The site on the co-chaperonin GroES from Streptococcus mutans serotype c posed a problem of mixed chemistry. Valines and leucines lay among serines, exposed backbone and acidic side chains, so a binder had to cover greasy patches without stranding the polar groups beside them.

Target sequence: MLKPLGDRVVVQLKEEKEQTVGGFVLAGASQEKTKKAQVVAVGEGVRTLTGELVASSLVQGDTILIENHVGTPVKDDGKDCLIIREADVLAVVND

The starting design was a 65-residue minibinder with two helices: SYYRYMEIRWLIEFLRNVMRQIRRAREEIRRARGEERRRLEERLRRLERIARRVMRILINLMRNQ

Structure prediction before any mutation:
């Protein structure tokens, strides 16, 4: 299991259902500019110049919204994940 | 200095984000019940602790210029 450093976060993309019209996939709708992901692991936070630790605002299990092209693909325990920065998170989505 | 300015700016933006999350959580708590409410309340407490700590860090940085 990856342990992200600093303000980094390991996330797993959530599969979005394709939108269809008459059995045909809508290209625009299926390629939204944002995507949902679930937080798998959170870094310990950012250390200030005086050495104080500012913890992440995210916790494991959060569902988040990010832009489609954000993140570095990685494998974590055989699963496809992304490493992002906390600042890449557009929103936290409540279930 | 430049590094102090950048750190203060980063902390202000981080605090603004946390405050937005706090406001949203408070609104959602008013509508939530049962385990959903407990999860939101726990999250709210954590976010409030983070906000207070960041505010304290900012105050100290501004005083020690």
């Amino acid at each position: 299991m990856l342990k992200p450093l600093g303000d980094r976060v390991v996330v797993q993309l959530k599969e979005e259902k394709e939108q269809t019209v008459g059995g045909f996939v809508l290209a625009g709708a299926s390629q939204e500019k944002t995507k949902k992901a679930q937080v798998v692991a959170v870094g310990e936070g950012v250390r200030t110049l005086t050495g104080e630790l500012v913890a992440s605002s995210l916790v494991q299990g959060d569902t988040i919204l990010i832009e489609n092209h954000v993140g570095t693909p990685v494998k974590d325990d055989g699963k496809d994940c992304l490493i992002i920065r906390e600042a890449d998170v557009l929103a936290v989505v409540n279930d | 200095s430049y590094y102090r300015y950048m750190e203060i700016r980063w902390l202000i933006e981080f605090l603004r984000n946390v405050m937005r999350q706090i406001r949203r959580a408070r609104e959602e708590i008013r509508r939530a019940r049962g385990e959903e409410r407990r999860r939101l309340e726990e999250r709210l407490r954590r976010l409030e602790r983070i906000a207070r700590r960041v505010m304290r860090i900012l105050i100290n940085l501004m005083r020690n210029q």

All structures and changes in binding were computed, not measured. Every mutation was in the binder, and each mutant was built from, and compared with, the running best.

## Mutant 1

Following Gln21Leu + Arg53Ile, predicted binding was sharply reduced, and no reliable complex emerged. Gln21 in helix 1 had hydrogen-bonded to target Ser57, and Arg53 in helix 2 to the backbone of target Leu53. Aliphatic side chains can make neither bond, so either loss could have been responsible.

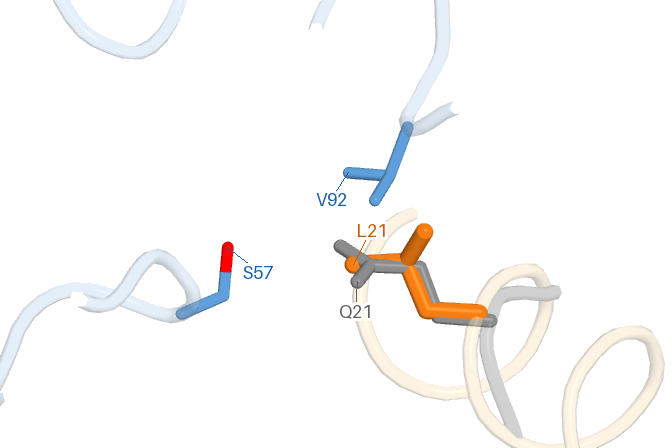
Gln21Leu near target Ser57 and Val92, overlaid on the earlier design's pose, with the old side chain gray, the new one orange and target residues blue. Here and below, any dashes link polar atoms that lie close in one sampled model; the text goes by what most predictions agree on, which may be fewer bonds.

## Mutant 2

With Trp10Arg + Ile59Met, predicted binding deteriorated badly, leaving the placement uncertain. Trp10 in helix 1 had rested on target Val46 and Val54, whereas Ile59 in helix 2 had no consistent partner. Putting a charge against those valines was the likelier cause.

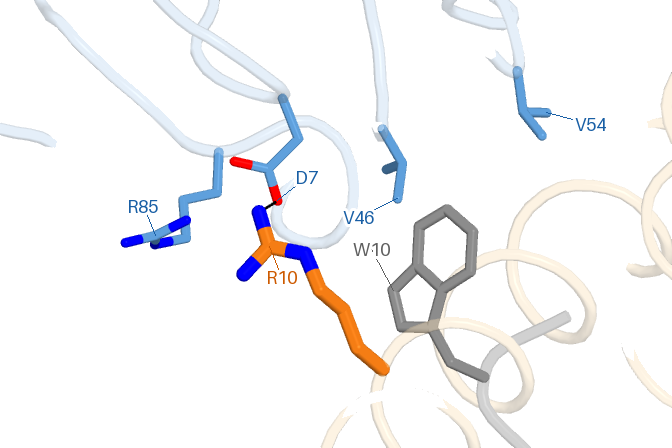
Trp10Arg with target Asp7, Val46, Val54 and Arg85.

## Mutant 3

The sequence containing Asn17Asp + Ile50Leu was predicted to bind far more loosely and could not be docked convincingly. Asn17 in helix 1 had only grazed target Ser57, and Ile50 in helix 2 target Ser56 and Ser57. Such light contacts did not explain the loss.

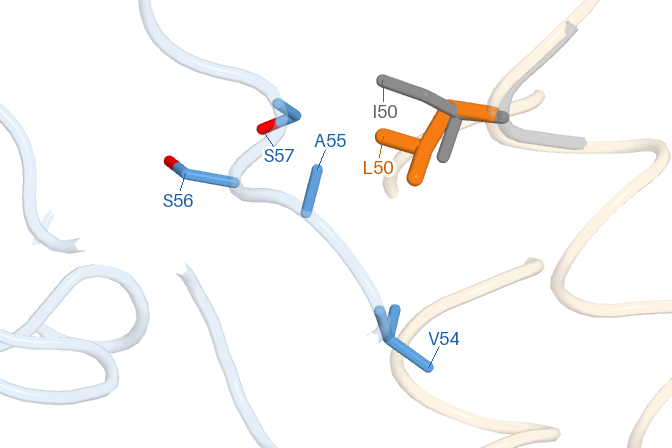
Ile50Leu, overlaid on the earlier pose, with target Val54, Ala55, Ser56 and Ser57.

## Mutant 4

In the Phe14Met mutant, the modelled hold on the target was much weaker, with no dependable binding mode. Phe14 in helix 1 had lain against target Val54. Methionine is also hydrophobic, so the flat, rigid shape of the ring probably mattered.

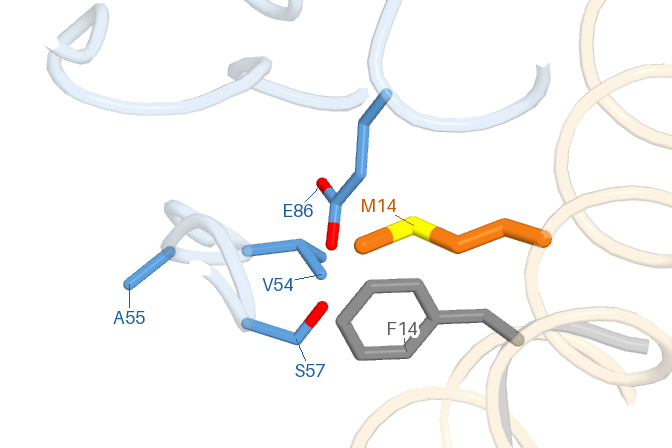
Phe14Met with target Val54, Ala55, Ser57 and Glu86.

## Mutant 5

Gln21Glu + Arg46Ser gave a far weaker predicted binder, with no trustworthy pose. Arg46 in helix 2 had hydrogen-bonded to the backbone of target Ser57 and leaned on target Val59. Serine probably lacked the reach, while glutamate removed Gln21's ability to donate a hydrogen bond. The two effects could not be separated.

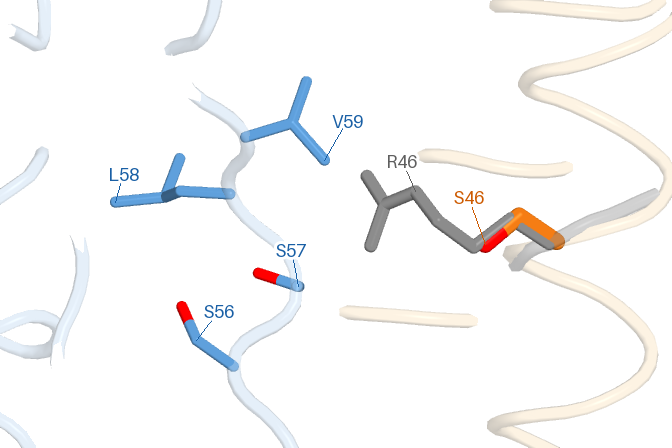
Arg46Ser, overlaid on the earlier pose, with target Ser56, Ser57, Leu58 and Val59.

## Mutant 6

Following Glu36Arg, predicted binding was enhanced, and this mutant became the running best. Glu36 in helix 2 had made no lasting contact, but arginine hydrogen-bonded to the backbone of target Asn94 and lay against target Asp95. A long cation plausibly suited this acidic chain end. Binder Arg53 also gained a salt bridge to target Glu52.

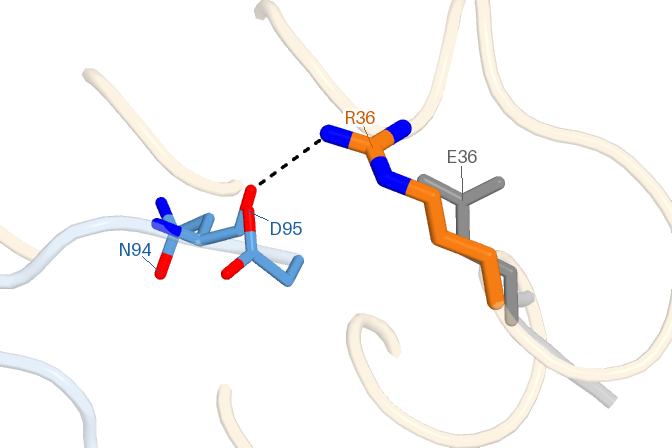
Glu36Arg with target Asn94 and Asp95.

## Mutant 7

With Arg24Gly + Arg53Asn, predicted binding improved, and both mutations were carried forward. Arg24 in helix 1 had brushed target Ala91, Val92 and Asn94; glycine brushed only Asn94. Asn53 gave up the salt bridge to target Glu52 but kept the hydrogen bond to the backbone of target Leu53. That bridge was apparently dispensable, though the contacts did not account for the gain.

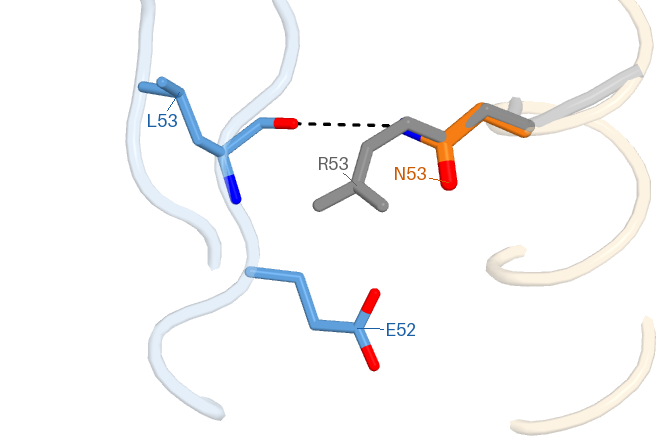
Arg53Asn with target Glu52 and Leu53.

## Mutant 8

The sequence containing Arg4Lys + Arg43Glu was predicted to bind much more loosely. Position 4 in helix 1 skimmed target Leu49 before and after. In helix 2, Arg43 had formed a salt bridge with target Asp62, and glutamate now set one negative charge beside another. That repulsion was the more plausible cause.

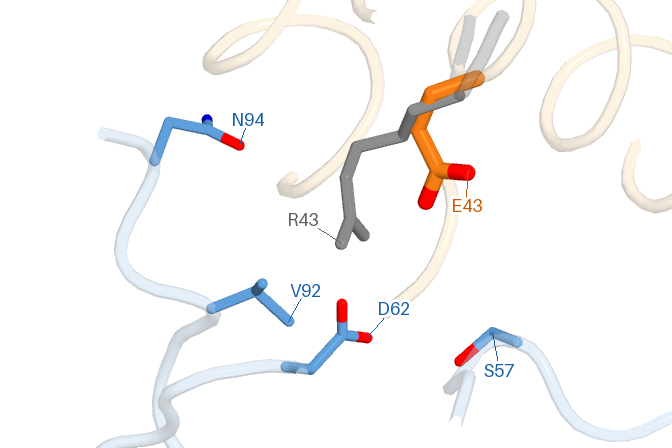
Arg43Glu with target Ser57, Asp62, Val92 and Asn94.

## Mutant 9

In the Arg43Thr mutant, the computed hold was far weaker. Threonine found no steady partner in place of the bridge to target Asp62, and binder Ile57 slipped off target Thr48. Since even a neutral residue fared badly, the long, positive side chain itself seemed to be needed.

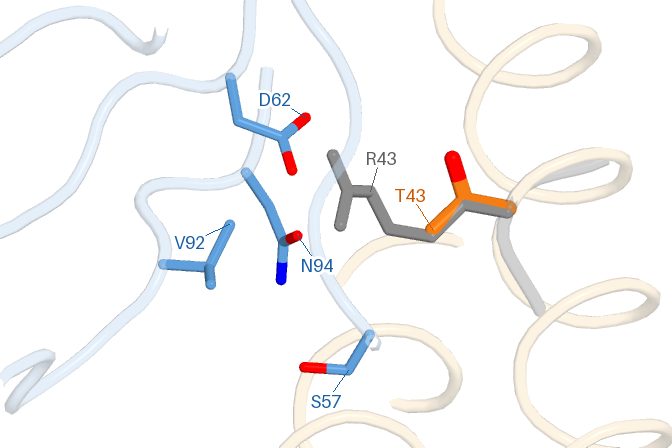
Arg43Thr with target Ser57, Asp62, Val92 and Asn94.

## Mutant 10

Gln21Ser made a much weaker predicted binder. In the running best, Gln21 hydrogen-bonded to target Ser57 and rested against target Val92; serine did neither. Although polar, it was probably too short to span the gap.

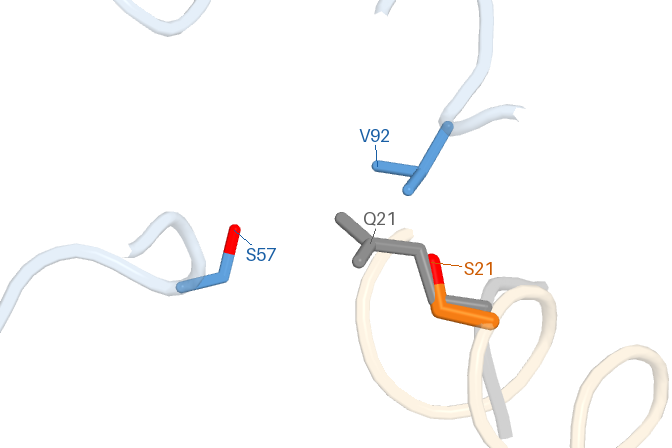
Gln21Ser with target Ser57 and Val92.

## Mutant 11

Following Glu7Ile + Phe14Tyr, predicted binding was greatly reduced. Glu7 in helix 1 had packed against target Thr48 and Leu49 and hydrogen-bonded to the Leu49 backbone; isoleucine kept only the Leu49 packing. Tyr14 stayed on target Val54 and added hydrogen bonds to target Glu86 and the backbone of Ala55 and Ser57.

Binder Ile50 gained target Ser57, but binder Gln21 and Ile57 lost their packing on target Val92 and Thr48, respectively. Either mutation might have unsettled the fit, and the extra hydrogen bonds did not compensate.

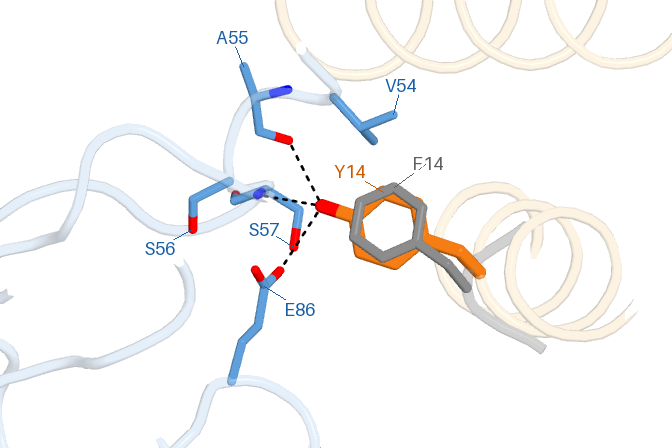
Phe14Tyr with target Val54, Ala55, Ser56, Ser57 and Glu86.

## Mutant 12

With Asn17Val + Arg36Tyr, predicted binding fell steeply, and the complex was poorly defined. Asn17 had only skirted target Val89, while Arg36 had hydrogen-bonded to the backbone of target Asn94 and Asp95. Losing that cation was a reasonable suspect, although valine could also have contributed.

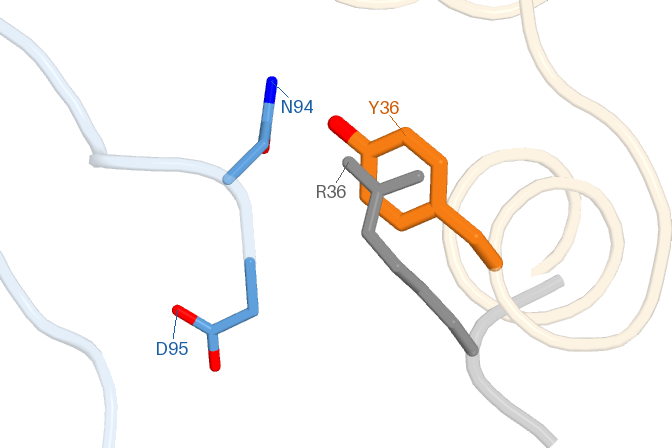
Arg36Tyr with target Asn94 and Asp95.

## Mutant 13

The sequence containing Arg46Tyr + Ile57Ala was predicted to bind far less tightly. Tyr46 packed against target Ser57 and bonded to the Ser56 backbone, giving up arginine's Ser57 backbone bond and Val59 packing. Ala57 in helix 2 kept target Glu52 but lost Thr48. Binder Phe14, Arg43 and Ile50 picked up contacts, suggesting a shifted interface that neither mutation alone could be blamed for.

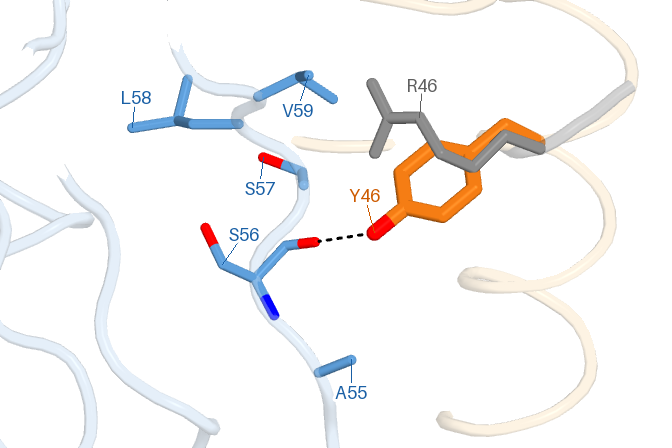
Arg46Tyr with target Ala55, Ser56, Ser57, Leu58 and Val59.

## Mutant 14

In the Arg4Leu + Phe14His mutant, the predicted hold was essentially unchanged, and the running best stood. Leu4 still just touched target Leu49. His14 kept the packing on target Val54 and added a hydrogen bond to the Ala55 backbone. Binder Asn17 and Ile50 gained contacts with target Ser57 and Ala55, respectively. Unlike methionine, histidine preserved a flat ring, which may explain why it was tolerated.

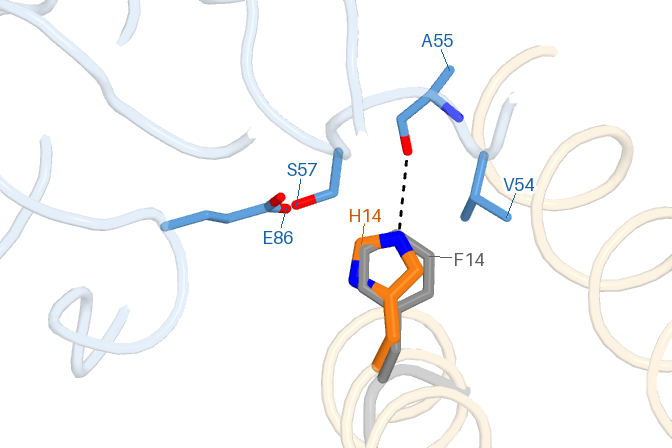
Phe14His with target Val54, Ala55, Ser57 and Glu86.

## Mutant 15

Glu28Asp + Leu61Ala gave a stronger predicted binder, which became the running best. Glu28 in helix 1 had by then only rested against target Asn94, whereas the shorter aspartate hydrogen-bonded to it. Position 61 in helix 2 had no steady contact either way, and binder Gln21 lost its packing on target Val92. The hydrogen bond was a plausible source of the gain, but neither mutation was tested alone.

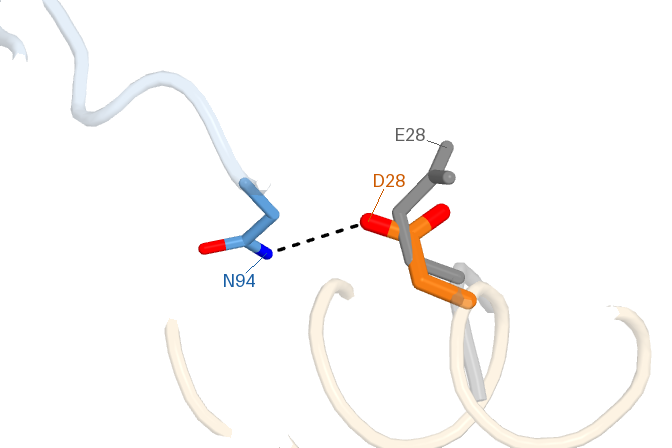
Glu28Asp with target Asn94.

## Mutant 16

Following Gln21Ala, predicted binding dropped sharply. Alanine lost the hydrogen bond to target Ser57, and new packing of binder Arg43 against target Val92 did not make up for it. With the earlier substitutions here, this suggested a need for both glutamine's length and its amide.

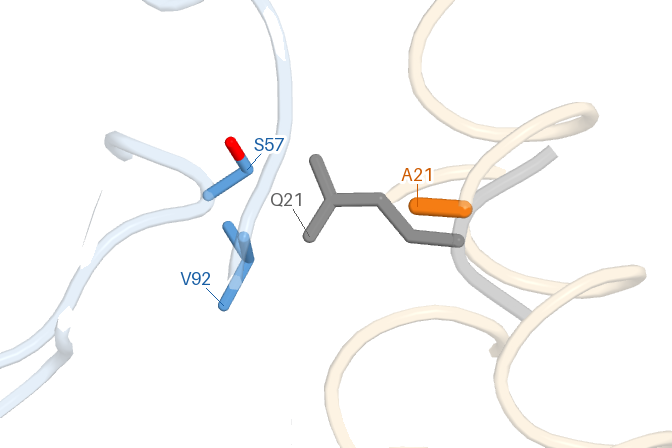
Gln21Ala with target Ser57 and Val92.

## Mutant 17

With Ala25Val + Ile59Met, predicted binding held roughly steady, and neither mutation was kept. Position 25 in helix 1 still only grazed target Asn94, and position 59 still had no regular partner. Binder Arg46 gained a hydrogen bond to the backbone of target Ser56. The tolerance of Met59 here pointed further to Trp10Arg as the problem in mutant 2.

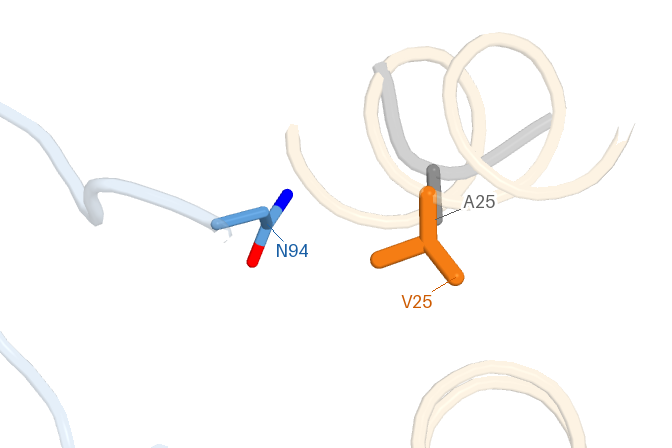
Ala25Val with target Asn94.

## Mutant 18

The sequence containing Tyr3Glu + Ala25Val was predicted to bind about as tightly as the running best, which stayed in place. Position 3 in helix 1 remained at the fringe of target Leu49, and position 25 at that of target Asn94. Binder Arg46 again reached the backbone of target Ser56. These peripheral positions seemed to contribute little.

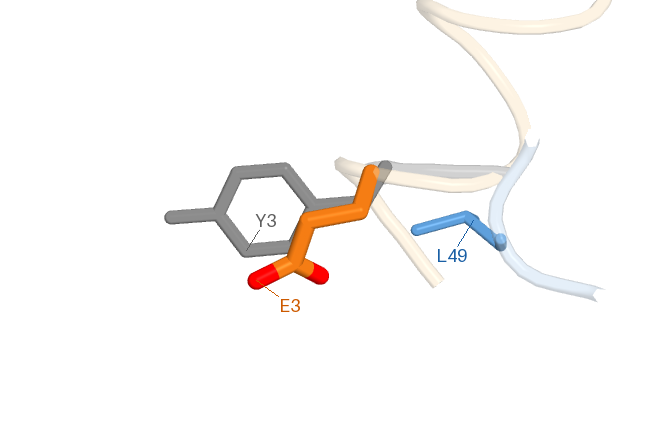
Tyr3Glu with target Leu49.

## What the target wants

The best design overall was mutant 15, carrying Arg24Gly + Glu28Asp + Glu36Arg + Arg53Asn + Leu61Ala. It was predicted to bind far better than the start, with a confidently modelled interface.

Final sequence: SYYRYMEIRWLIEFLRNVMRQIRGAREDIRRARGERRRRLEERLRRLERIARNVMRILINAMRNQ

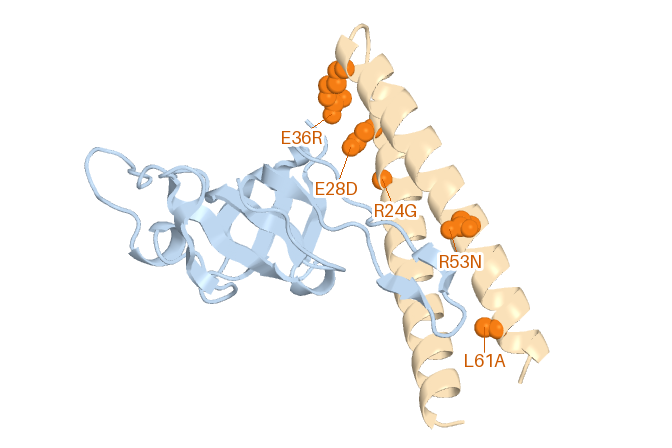
The final complex, with the target pale blue, the binder pale orange and side chains that differ from the start as orange spheres.

On helix 1, the predictions favored Trp10 over target Val46 and Val54, a flat ring such as phenylalanine or histidine at 14 against Val54, and Gln21 reaching target Ser57. Glu7 bonded to the backbone of target Leu49 and Asp28 to target Asn94, though neither was tested in isolation.

On helix 2, they favored arginines: Arg36 at the target's acidic end, Arg43 opposite target Asp62 and, less certainly, Arg46 at the backbone of target Ser57. Asparagine sufficed at 53 for the bond to the backbone of target Leu53. In the final model, binder Leu40 lay against target Asn94, and binder Ile57 against target Glu52, which formed a salt bridge with binder Arg56.

The predictions argued against shortening Gln21, removing the positive charge at 43, losing the ring at 14 and, probably, putting a charge at 10. Peripheral positions such as 3, 25 and 59 appeared forgiving, and extra hydrogen bonds did not by themselves guarantee better predicted binding.